# Reading a nanobody interface on a universal stress protein

A glycine in a surface helix is the most distinctive residue of this site: with no side chain, it leaves its backbone open to a binder's approach. The target is a UspA-family universal stress protein from Burkholderiaceae, or possibly one domain of it, and the binder is a 113-residue nanobody.

Target sequence: MTAIVLAMDGSTYSRHAATWLASTTCLAQPLIVHVVHVSPILGRTGFSAVDFETENREEARVVFESARGLLEGRVSELHEHWLRGNASEEILRFATENAVDLIIVGAKGIGALRSSIIGSVVSKIAAQSTVPALIVNPNDQEG

Starting nanobody: EVQLVESGGGVVQPGGSLRLSCVASRIDFSTKFMAWYRQTPGNQRDWLATITPDGSPSYADSVKGRFTVSRDNAKNTVYLQMNSLRPEDTALYYCRDLLYDYWGQGTLVTVSS

Here is the predicted structure of the unmutated complex.
């Protein structure tokens, strides 16, 4: 049995991580997968709290729908967890509290497409995790 | 540049069958997870089925046993065989490259008497 946290955002990188998990034969069965999506907490911005929560809820729904498309029927259990807070902190706390065997993350996140914030999530997990972490890099398929 | 083109939609009676096709171009099709989704007006797209590069299918509970996904890598085509169609299957049906989030334009399926 392998209990897994799969950290996902809306990025291609996190979907690559899910495809690896969907196809892998190197983990001990059964696979218990916790898909974790972390939304930021509203700071002082120009957005209303209602609009911020609505947008975050829609993003989470899309992330979990993608995870379901990739993993449903391919793992023994698939659980979805929408968390709020700092991404690396919430992922690490969840992994420890649920005594998972493995954290799986994509190399970058949605922010990495135009910012460096998601690179810091992977860096902090790599530096601070007491649970083994697997970082999945995309296979470059664009011509 | 990437194109996914669905076809095979139409009007059928309840209990009928249709076969949808999705032809992909300008992608390395044989390496892709391909999926089918559907959308009714005013609603989000619902996942129906996924097929891995090597042909392993998975299905949403709502269509399991009635729909079959398959692929022909030589033709860059993914198929959705839909049997025992019901009025609630009326929707716009899309194929999708799950990894890179490319979508087709959709093909309309109408199930009515």
């Amino acid at each position: 049995m392998t209990a897994i946290v799969l950290a996902m955002d809306g990025s291609t990188y996190s979907r690559h991580a899910a495809t690896w998990l969907a196809s892998t034969t190197c983990l001990a069965q059964p696979l218990i997968v916790h898909v974790v999506h972390v939304s930021p907490i509203l700071g002082r911005t120009g957005f209303s709290a209602v609009d911020f929560e609505t947008e975050n809820r829609e993003e989470a729904r899309v992330v979990f729908e993608s995870a379901r498309g990739l993993l449903e029927g391919r793992v023994s259990e698939l659980h979805e967890h929408w968390l709020r807070g700092n991404a690396s902190e919430e992922i690490l706390r969840f992994a420890t509290e649920n005594a998972v065997d493995l954290i799986i993350v994509g190399a970058k996140g949605i922010g990495a497409l135009r910012s460096s914030i998601i690179g810091s999530v992977v860096s902090k997990i790599a530096a601070q995790s007491t649970v083994p972490a697997l970082i999945v890099n995309p296979n470059d398929q664009e011509g | 540049e990437v194109q996914l083109v669905e076809s095979g939609g139409g009007v059928v009676q309840p209990g009928g069958s249709l076969r949808l096709s999705c032809v992909a171009s300008r992608i390395d099709f044989s390496t892709k997870f391909m999926a089918w989704y559907r959308q009714t007006p005013g609603n989000q797209r619902d996942w129906l089925a996924t097929i891995t590069p090597d042909g392993s299918p998975s299905y949403a509970d709502s269509v399991k046993g009635r729909f079959t996904v398959s692929r022909d890598n030589a033709k860059n085509t993914v198929y959705l065989q839909m049997n025992s169609l019901r009025p609630e299957d009326t929707a716009l049906y899309y194929c999708r490259d799950l990894l890179y989030d490319y979508w087709g334009q959709g093909t309309l399926v109408t199930v009515s008497s």

Nothing here is measured in an experiment; structures and binding outcomes are all computed. Residues are numbered sequentially along each chain, with no antibody scheme.

That glycine, target Gly69, meets binder Trp47, Thr50 and Leu98 in the starting model. The binder's CDR2 loop also reaches target Arg74, CDR3 runs along target Arg15 and His16, and CDR1 covers a patch around target Leu70.

Each variant adds one mutation to the working design, the best so far, and only predicted improvements are carried forward. Mutated residues always belong to the binder.

## 1. p.Ser58Asn

Ser58 in CDR2 hydrogen-bonds to target Arg74. Does the p.Ser58Asn variant retain, exceed or fall short of the working design's binding?

Prediction: It falls short and is dropped. The model cannot place this variant reliably, so its contacts are unknown. Asparagine can also form hydrogen bonds, but its longer reach may not suit the spacing.

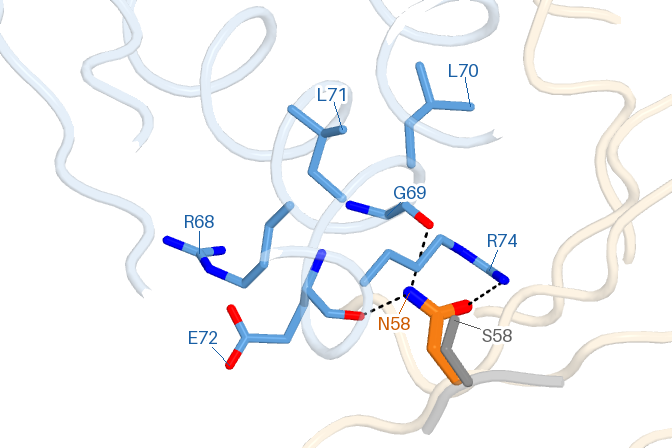
Close-up of p.Ser58Asn, with the old side chain gray, the new one orange and target residues, including Glu72 and Arg74, blue. In every panel, a dashed line is a polar contact in that particular model; some don't hold up in repeat predictions, and the text doesn't count them.

## 2. p.Ser58Tyr

Does p.Ser58Tyr, replacing the same partner of target Arg74 with an aromatic residue, make the association less stable?

Prediction: Yes, it becomes far less stable, and serine stays. No dependable arrangement emerges. Tyrosine carries its hydroxyl beyond a bulky ring, and both substitutions suggest that this position needs a short side chain.

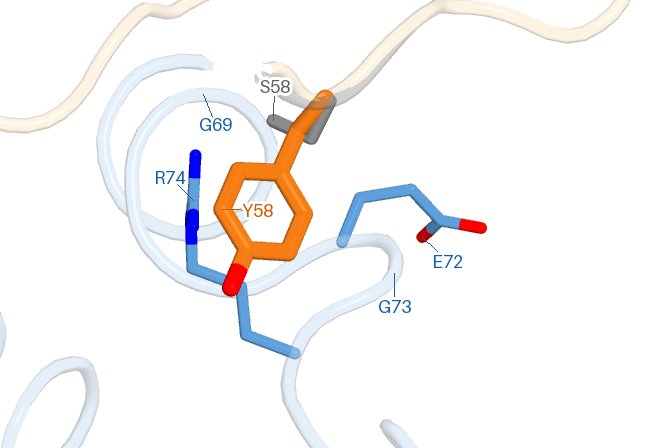
The p.Ser58Tyr variant overlaid on the earlier pose, with target Glu72, Gly73 and Arg74.

## 3. p.Phe33His

Phe33 in CDR1 rests against target Thr19, Ala22 and Leu70. How is binding affected by p.Phe33His?

Prediction: Very negatively, so phenylalanine remains. The variant's position on the target is uncertain. A smaller, more polar ring probably covers this largely nonpolar patch less well.

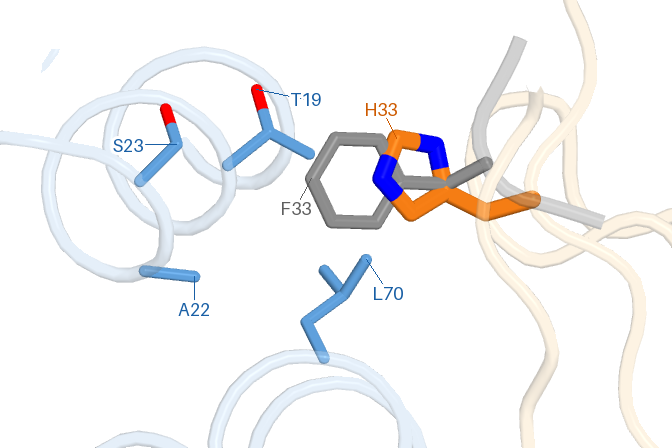
Close-up of p.Phe33His with target Thr19, Ala22, Ser23 and Leu70.

## 4. p.Leu99Lys

Leu99 in CDR3 lies against target Arg15 and His16, and its backbone hydrogen-bonds to that arginine. Would p.Leu99Lys be a gain or a loss for binding?

Prediction: A large loss, and the mutation is discarded. The modelled complex is too uncertain to read, but placing a positive charge beside target Arg15 plausibly causes repulsion.

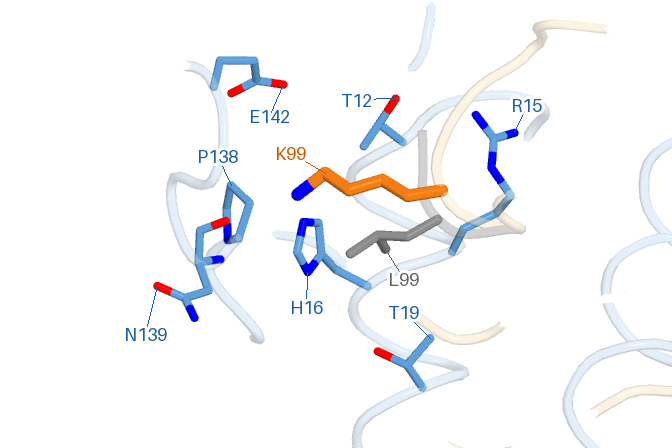
The p.Leu99Lys variant overlaid on the earlier pose, with target Arg15, His16 and Thr19.

## 5. p.Thr31Asp

Thr31 in CDR1 has no consistent contact with the target. What is the verdict on p.Thr31Asp?

Prediction: Favourable; binding goes up, and Asp31 joins the working design. Aspartate finds no lasting partner either, so the contacts do not explain the gain. An effect on loop shape or overall charge is possible.

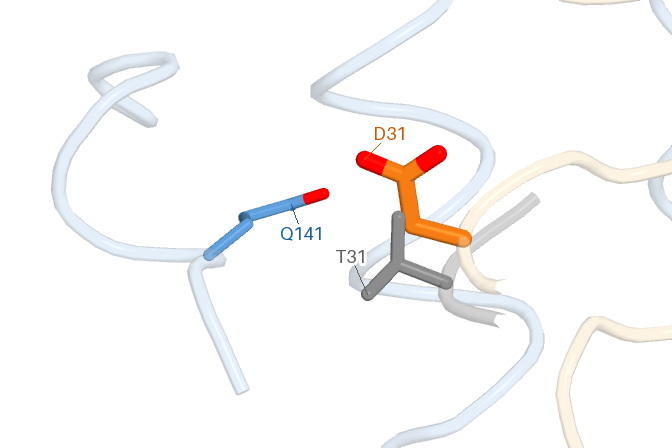
Close-up of p.Thr31Asp with target Gln141.

## 6. p.Leu98Trp

Leu98 in CDR3 sits on target Gly69 and Leu70, while its backbone hydrogen-bonds to target Arg15. Does p.Leu98Trp retain, exceed or fall short of the working design's binding?

Prediction: It falls far short, and leucine stays. No trustworthy placement is found. Tryptophan is probably too bulky for a spot so close to the target's helix backbone.

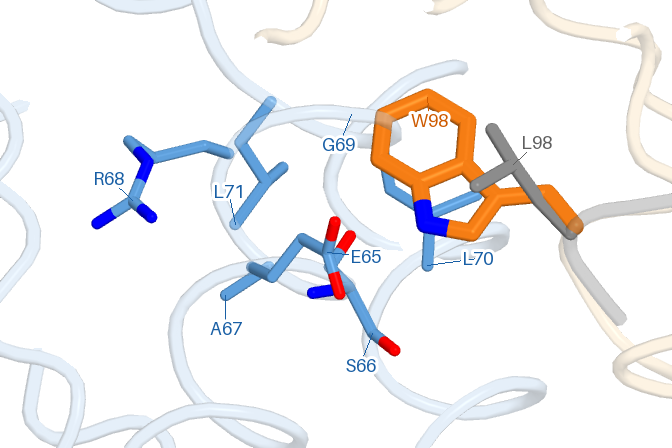
The p.Leu98Trp variant overlaid on the earlier pose, with target Ser66, Gly69 and Leu70.

## 7. p.Phe33Tyr

Phe33 touches target Thr19, Ala22 and Leu70. Does adding a hydroxyl through p.Phe33Tyr make the association less stable?

Prediction: Yes, it becomes less stable, and the variant is set aside. Tyrosine keeps the contacts with target Thr19 and Leu70 but loses Ala22. Accommodating the polar hydroxyl may shift the ring off part of the patch.

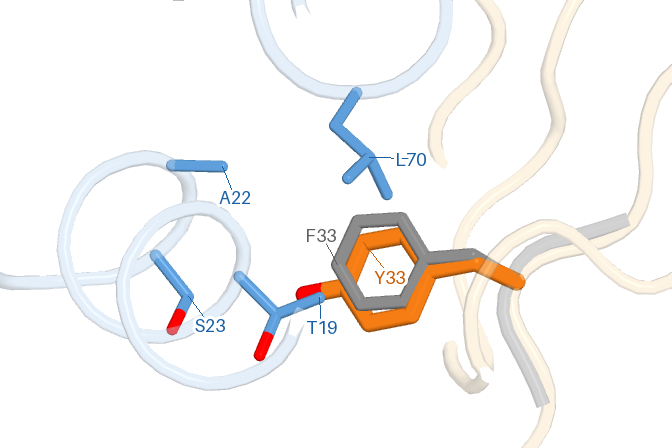
Close-up of p.Phe33Tyr with target Thr19, Ala22, Ser23 and Leu70.

## 8. p.Asp101Tyr

Asp101 in CDR3 only grazes target Arg15. How is binding affected by p.Asp101Tyr?

Prediction: Negatively, so aspartate remains. Tyrosine leans on target Val62 and hydrogen-bonds to its backbone and to target Ser66, yet these added contacts bring no net benefit. The lost negative charge may matter more, since target Arg15 lies close to another positive residue, binder Arg96, in the starting model.

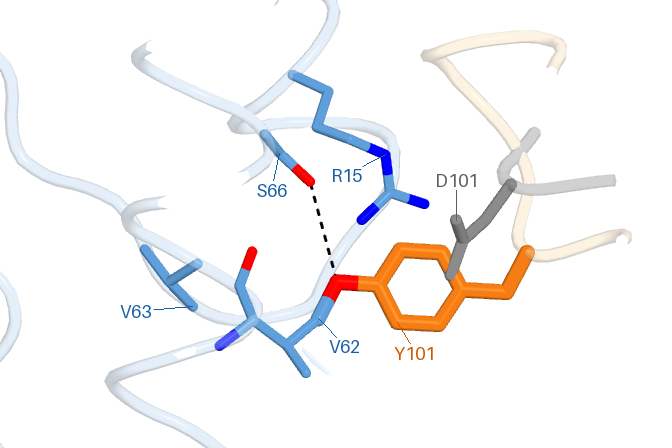
Close-up of p.Asp101Tyr with target Arg15, Val62 and Ser66.

## 9. p.Lys32Arg

Lys32 in CDR1 has no regular partner on the target. Would p.Lys32Arg be a gain or a loss for binding?

Prediction: A gain, and Arg32 is carried forward with Asp31. Arginine just brushes target Glu142, while a backbone hydrogen bond from binder Thr50 to target Arg74 disappears. Attraction to the glutamate may help, but so faint a contact hardly explains the result.

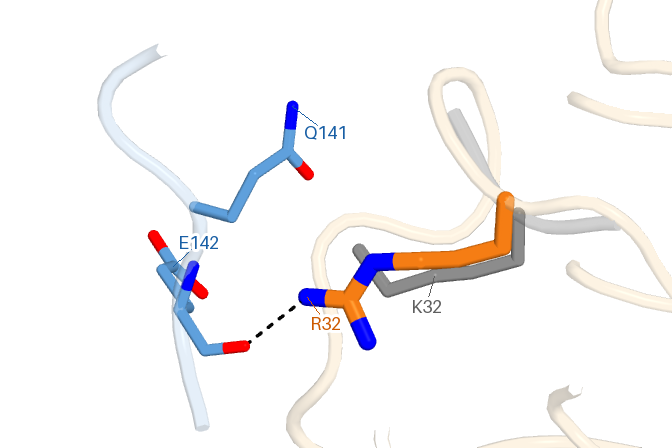
Close-up of p.Lys32Arg with target Gln141 and Glu142.

## 10. p.Tyr100Ile

In the working design, Tyr100 in CDR3 lies against target Thr12 and Glu142. What verdict does p.Tyr100Ile earn?

Prediction: Unfavourable; binding goes down, and tyrosine stays. Ile100 makes a backbone hydrogen bond to target Arg15 but loses both earlier contacts, probably because it lacks the ring's reach.

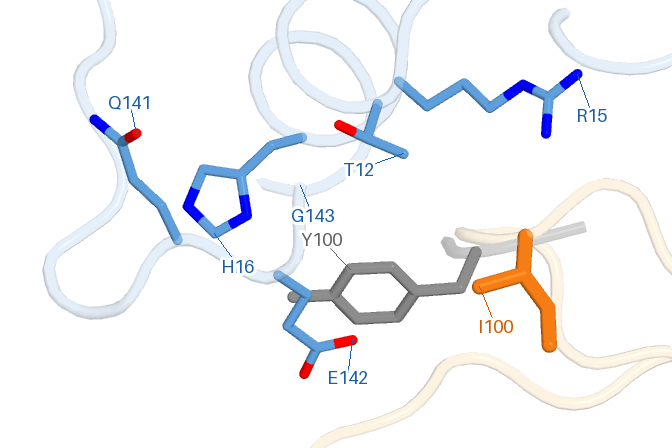
Close-up of p.Tyr100Ile with target Thr12, Arg15, His16 and Glu142.

## 11. p.Thr50Ile

Thr50 in CDR2 hydrogen-bonds to the backbone of target Gly69. Does p.Thr50Ile retain, exceed or fall short of the working design's binding?

Prediction: It falls far short and is dropped. The model settles on no reliable complex. Isoleucine puts an ethyl group where threonine has its hydroxyl, which likely removes the bond and crowds the helix.

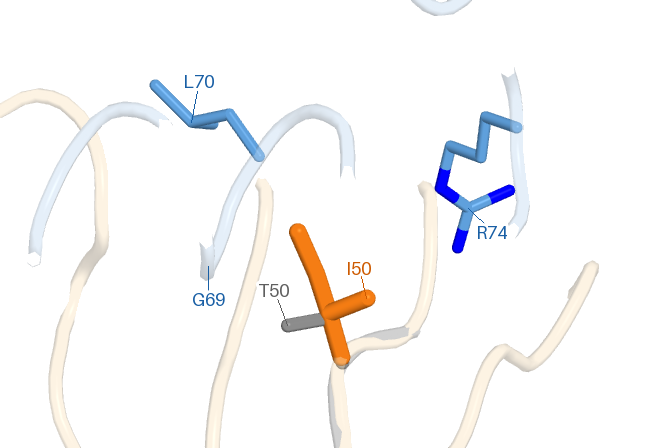
The p.Thr50Ile variant overlaid on the earlier pose, with target Gly69, Leu70 and Arg74.

## 12. p.Tyr100Leu

Does p.Tyr100Leu, removing the ring that meets target Thr12 and Glu142, make the association less stable?

Prediction: Yes, it becomes less stable, so tyrosine is kept. Leucine only skims target Arg15, although binder Thr50 regains its backbone hydrogen bond to target Arg74. As with isoleucine, a shorter aliphatic chain seems unable to stand in for tyrosine.

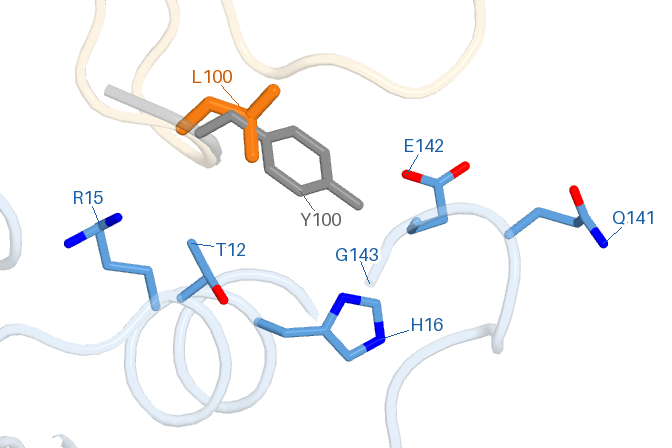
Close-up of p.Tyr100Leu with target Thr12, Arg15, His16 and Glu142.

## 13. p.Leu98Val

Leu98 covers target Gly69 and Leu70 and bonds through its backbone to target Arg15. How is binding affected by p.Leu98Val?

Prediction: Very negatively, and leucine remains. Valine preserves the backbone bond and the contact with target Leu70 but no longer reaches Gly69. Filling the space over the glycine therefore appears important.

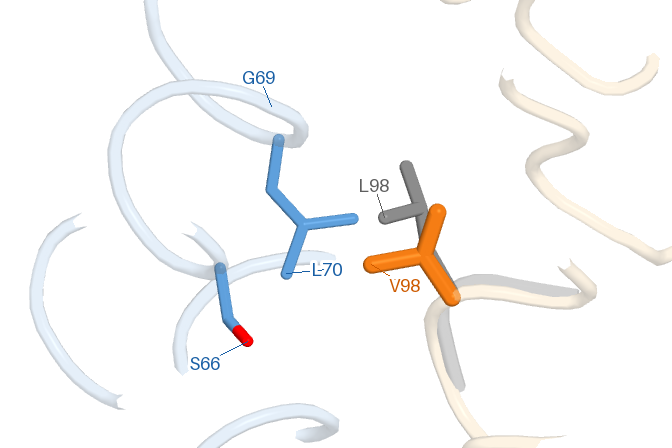
Close-up of p.Leu98Val with target Ser66, Gly69 and Leu70.

## 14. p.Phe33Asn

Phe33 spans target Thr19, Ala22 and Leu70. Would p.Phe33Asn be a gain or a loss for binding?

Prediction: A large loss, and the variant is discarded. Its contacts cannot be assigned with confidence. Together with histidine and tyrosine, asparagine suggests that this patch prefers a large, wholly nonpolar side chain.

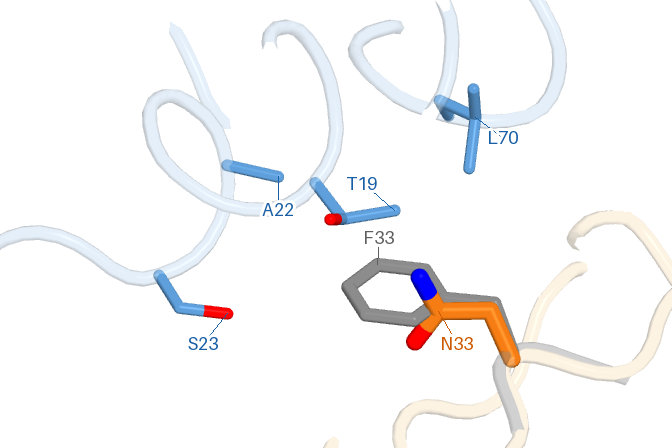
The p.Phe33Asn variant overlaid on the earlier pose, with target Thr19, Ala22 and Leu70.

## 15. p.Leu99Val

Leu99 contacts target Arg15 and His16, with a backbone hydrogen bond to the arginine. What is the verdict on p.Leu99Val?

Prediction: Favourable; binding goes up, and Val99 enters the working design. Valine keeps the backbone bond and the contact with target His16 but no longer presses against Arg15. Elsewhere, binder Thr50 recovers its backbone bond to target Arg74, and binder Tyr100 loses contact with target Thr12. A compact, uncharged side chain may let the loop settle better, though the contacts give no single clear cause.

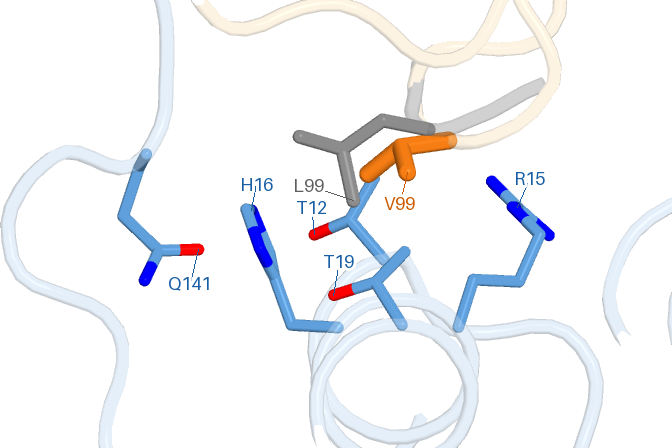
Close-up of p.Leu99Val with target Thr12, Arg15, His16 and Thr19.

## 16. p.Asp54Glu

Asp54 in CDR2 makes no persistent target contact. Does p.Asp54Glu retain, exceed or fall short of the working design's binding?

Prediction: It retains about the same binding, so aspartate stays. Glutamate lightly touches target Ser23, and binder Ser58 gains a hydrogen bond to the backbone of target Glu72. Extending the same charge at the interface's edge seems to matter little.

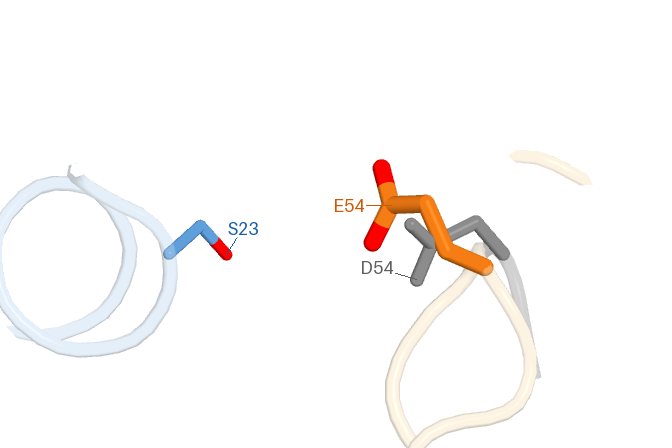
Close-up of p.Asp54Glu with target Ser23.

## 17. p.Leu98Ser

Leu98 still rests on target Gly69 and Leu70, its backbone bonded to target Arg15. Does p.Leu98Ser make the association less stable?

Prediction: Yes, it becomes far less stable, and leucine is kept. The binding geometry is unresolved. Small, polar serine presumably gives up leucine's nonpolar fit against the helix.

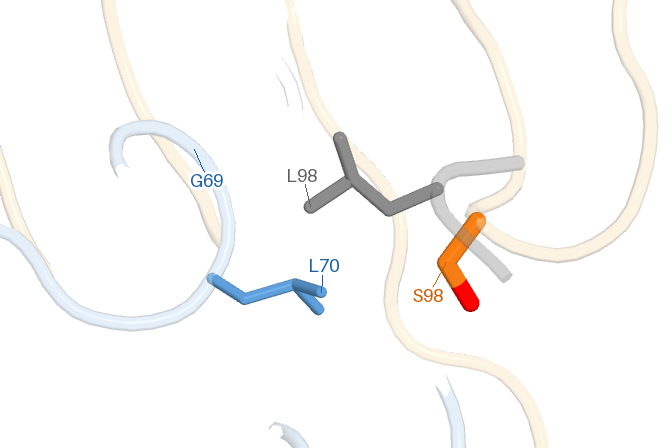
The p.Leu98Ser variant overlaid on the earlier pose, with target Gly69 and Leu70.

## Which design comes out best?

The best design combines p.Thr31Asp, p.Lys32Arg and p.Leu99Val. It is predicted to bind far better than the starting nanobody, and its interface is modelled with confidence.

Final sequence: EVQLVESGGGVVQPGGSLRLSCVASRIDFSDRFMAWYRQTPGNQRDWLATITPDGSPSYADSVKGRFTVSRDNAKNTVYLQMNSLRPEDTALYYCRDLVYDYWGQGTLVTVSS

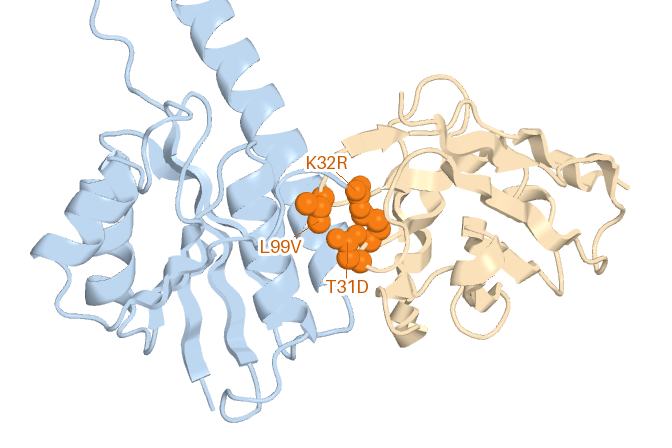
The whole final complex, with the target pale blue, the binder pale orange and side chains that differ from the start as orange spheres.

## What does this target want from a binder?

The predictions favour a closely fitted nonpolar centre: binder Phe33 on target Thr19, Ala22 and Leu70, and binder Leu98 over target Gly69 and Leu70. Beside it they favour small hydroxyl side chains, with binder Thr50 bonding to the backbone of target Gly69 and binder Ser58 to target Arg74.

In CDR3, the backbones of positions 98 and 99 hold target Arg15. Compact valine is preferred at 99, and tyrosine at 100, where it finally hydrogen-bonds to target His16 and rests on target Glu142. At the margins, the predictions favour binder Asp31, Arg32 and Asp101, although direct contacts explain little of this.

Other binder residues support the final model but are never varied: Tyr37 bonds to target Glu65, Gln44 to target Arg61 and Ser56 to target Arg74. Binder Trp47 covers target Gly69 and Glu72, while binder Arg96 forms a salt bridge with target Glu65 and a hydrogen bond with target Ser66.

On the binder, the predictions argue against added polarity at 33, a larger or smaller residue at 98, extra bulk at 58, trading the hydroxyl at 50 for hydrocarbon, positive charge at 99, aliphatic replacements at 100 and tyrosine at 101.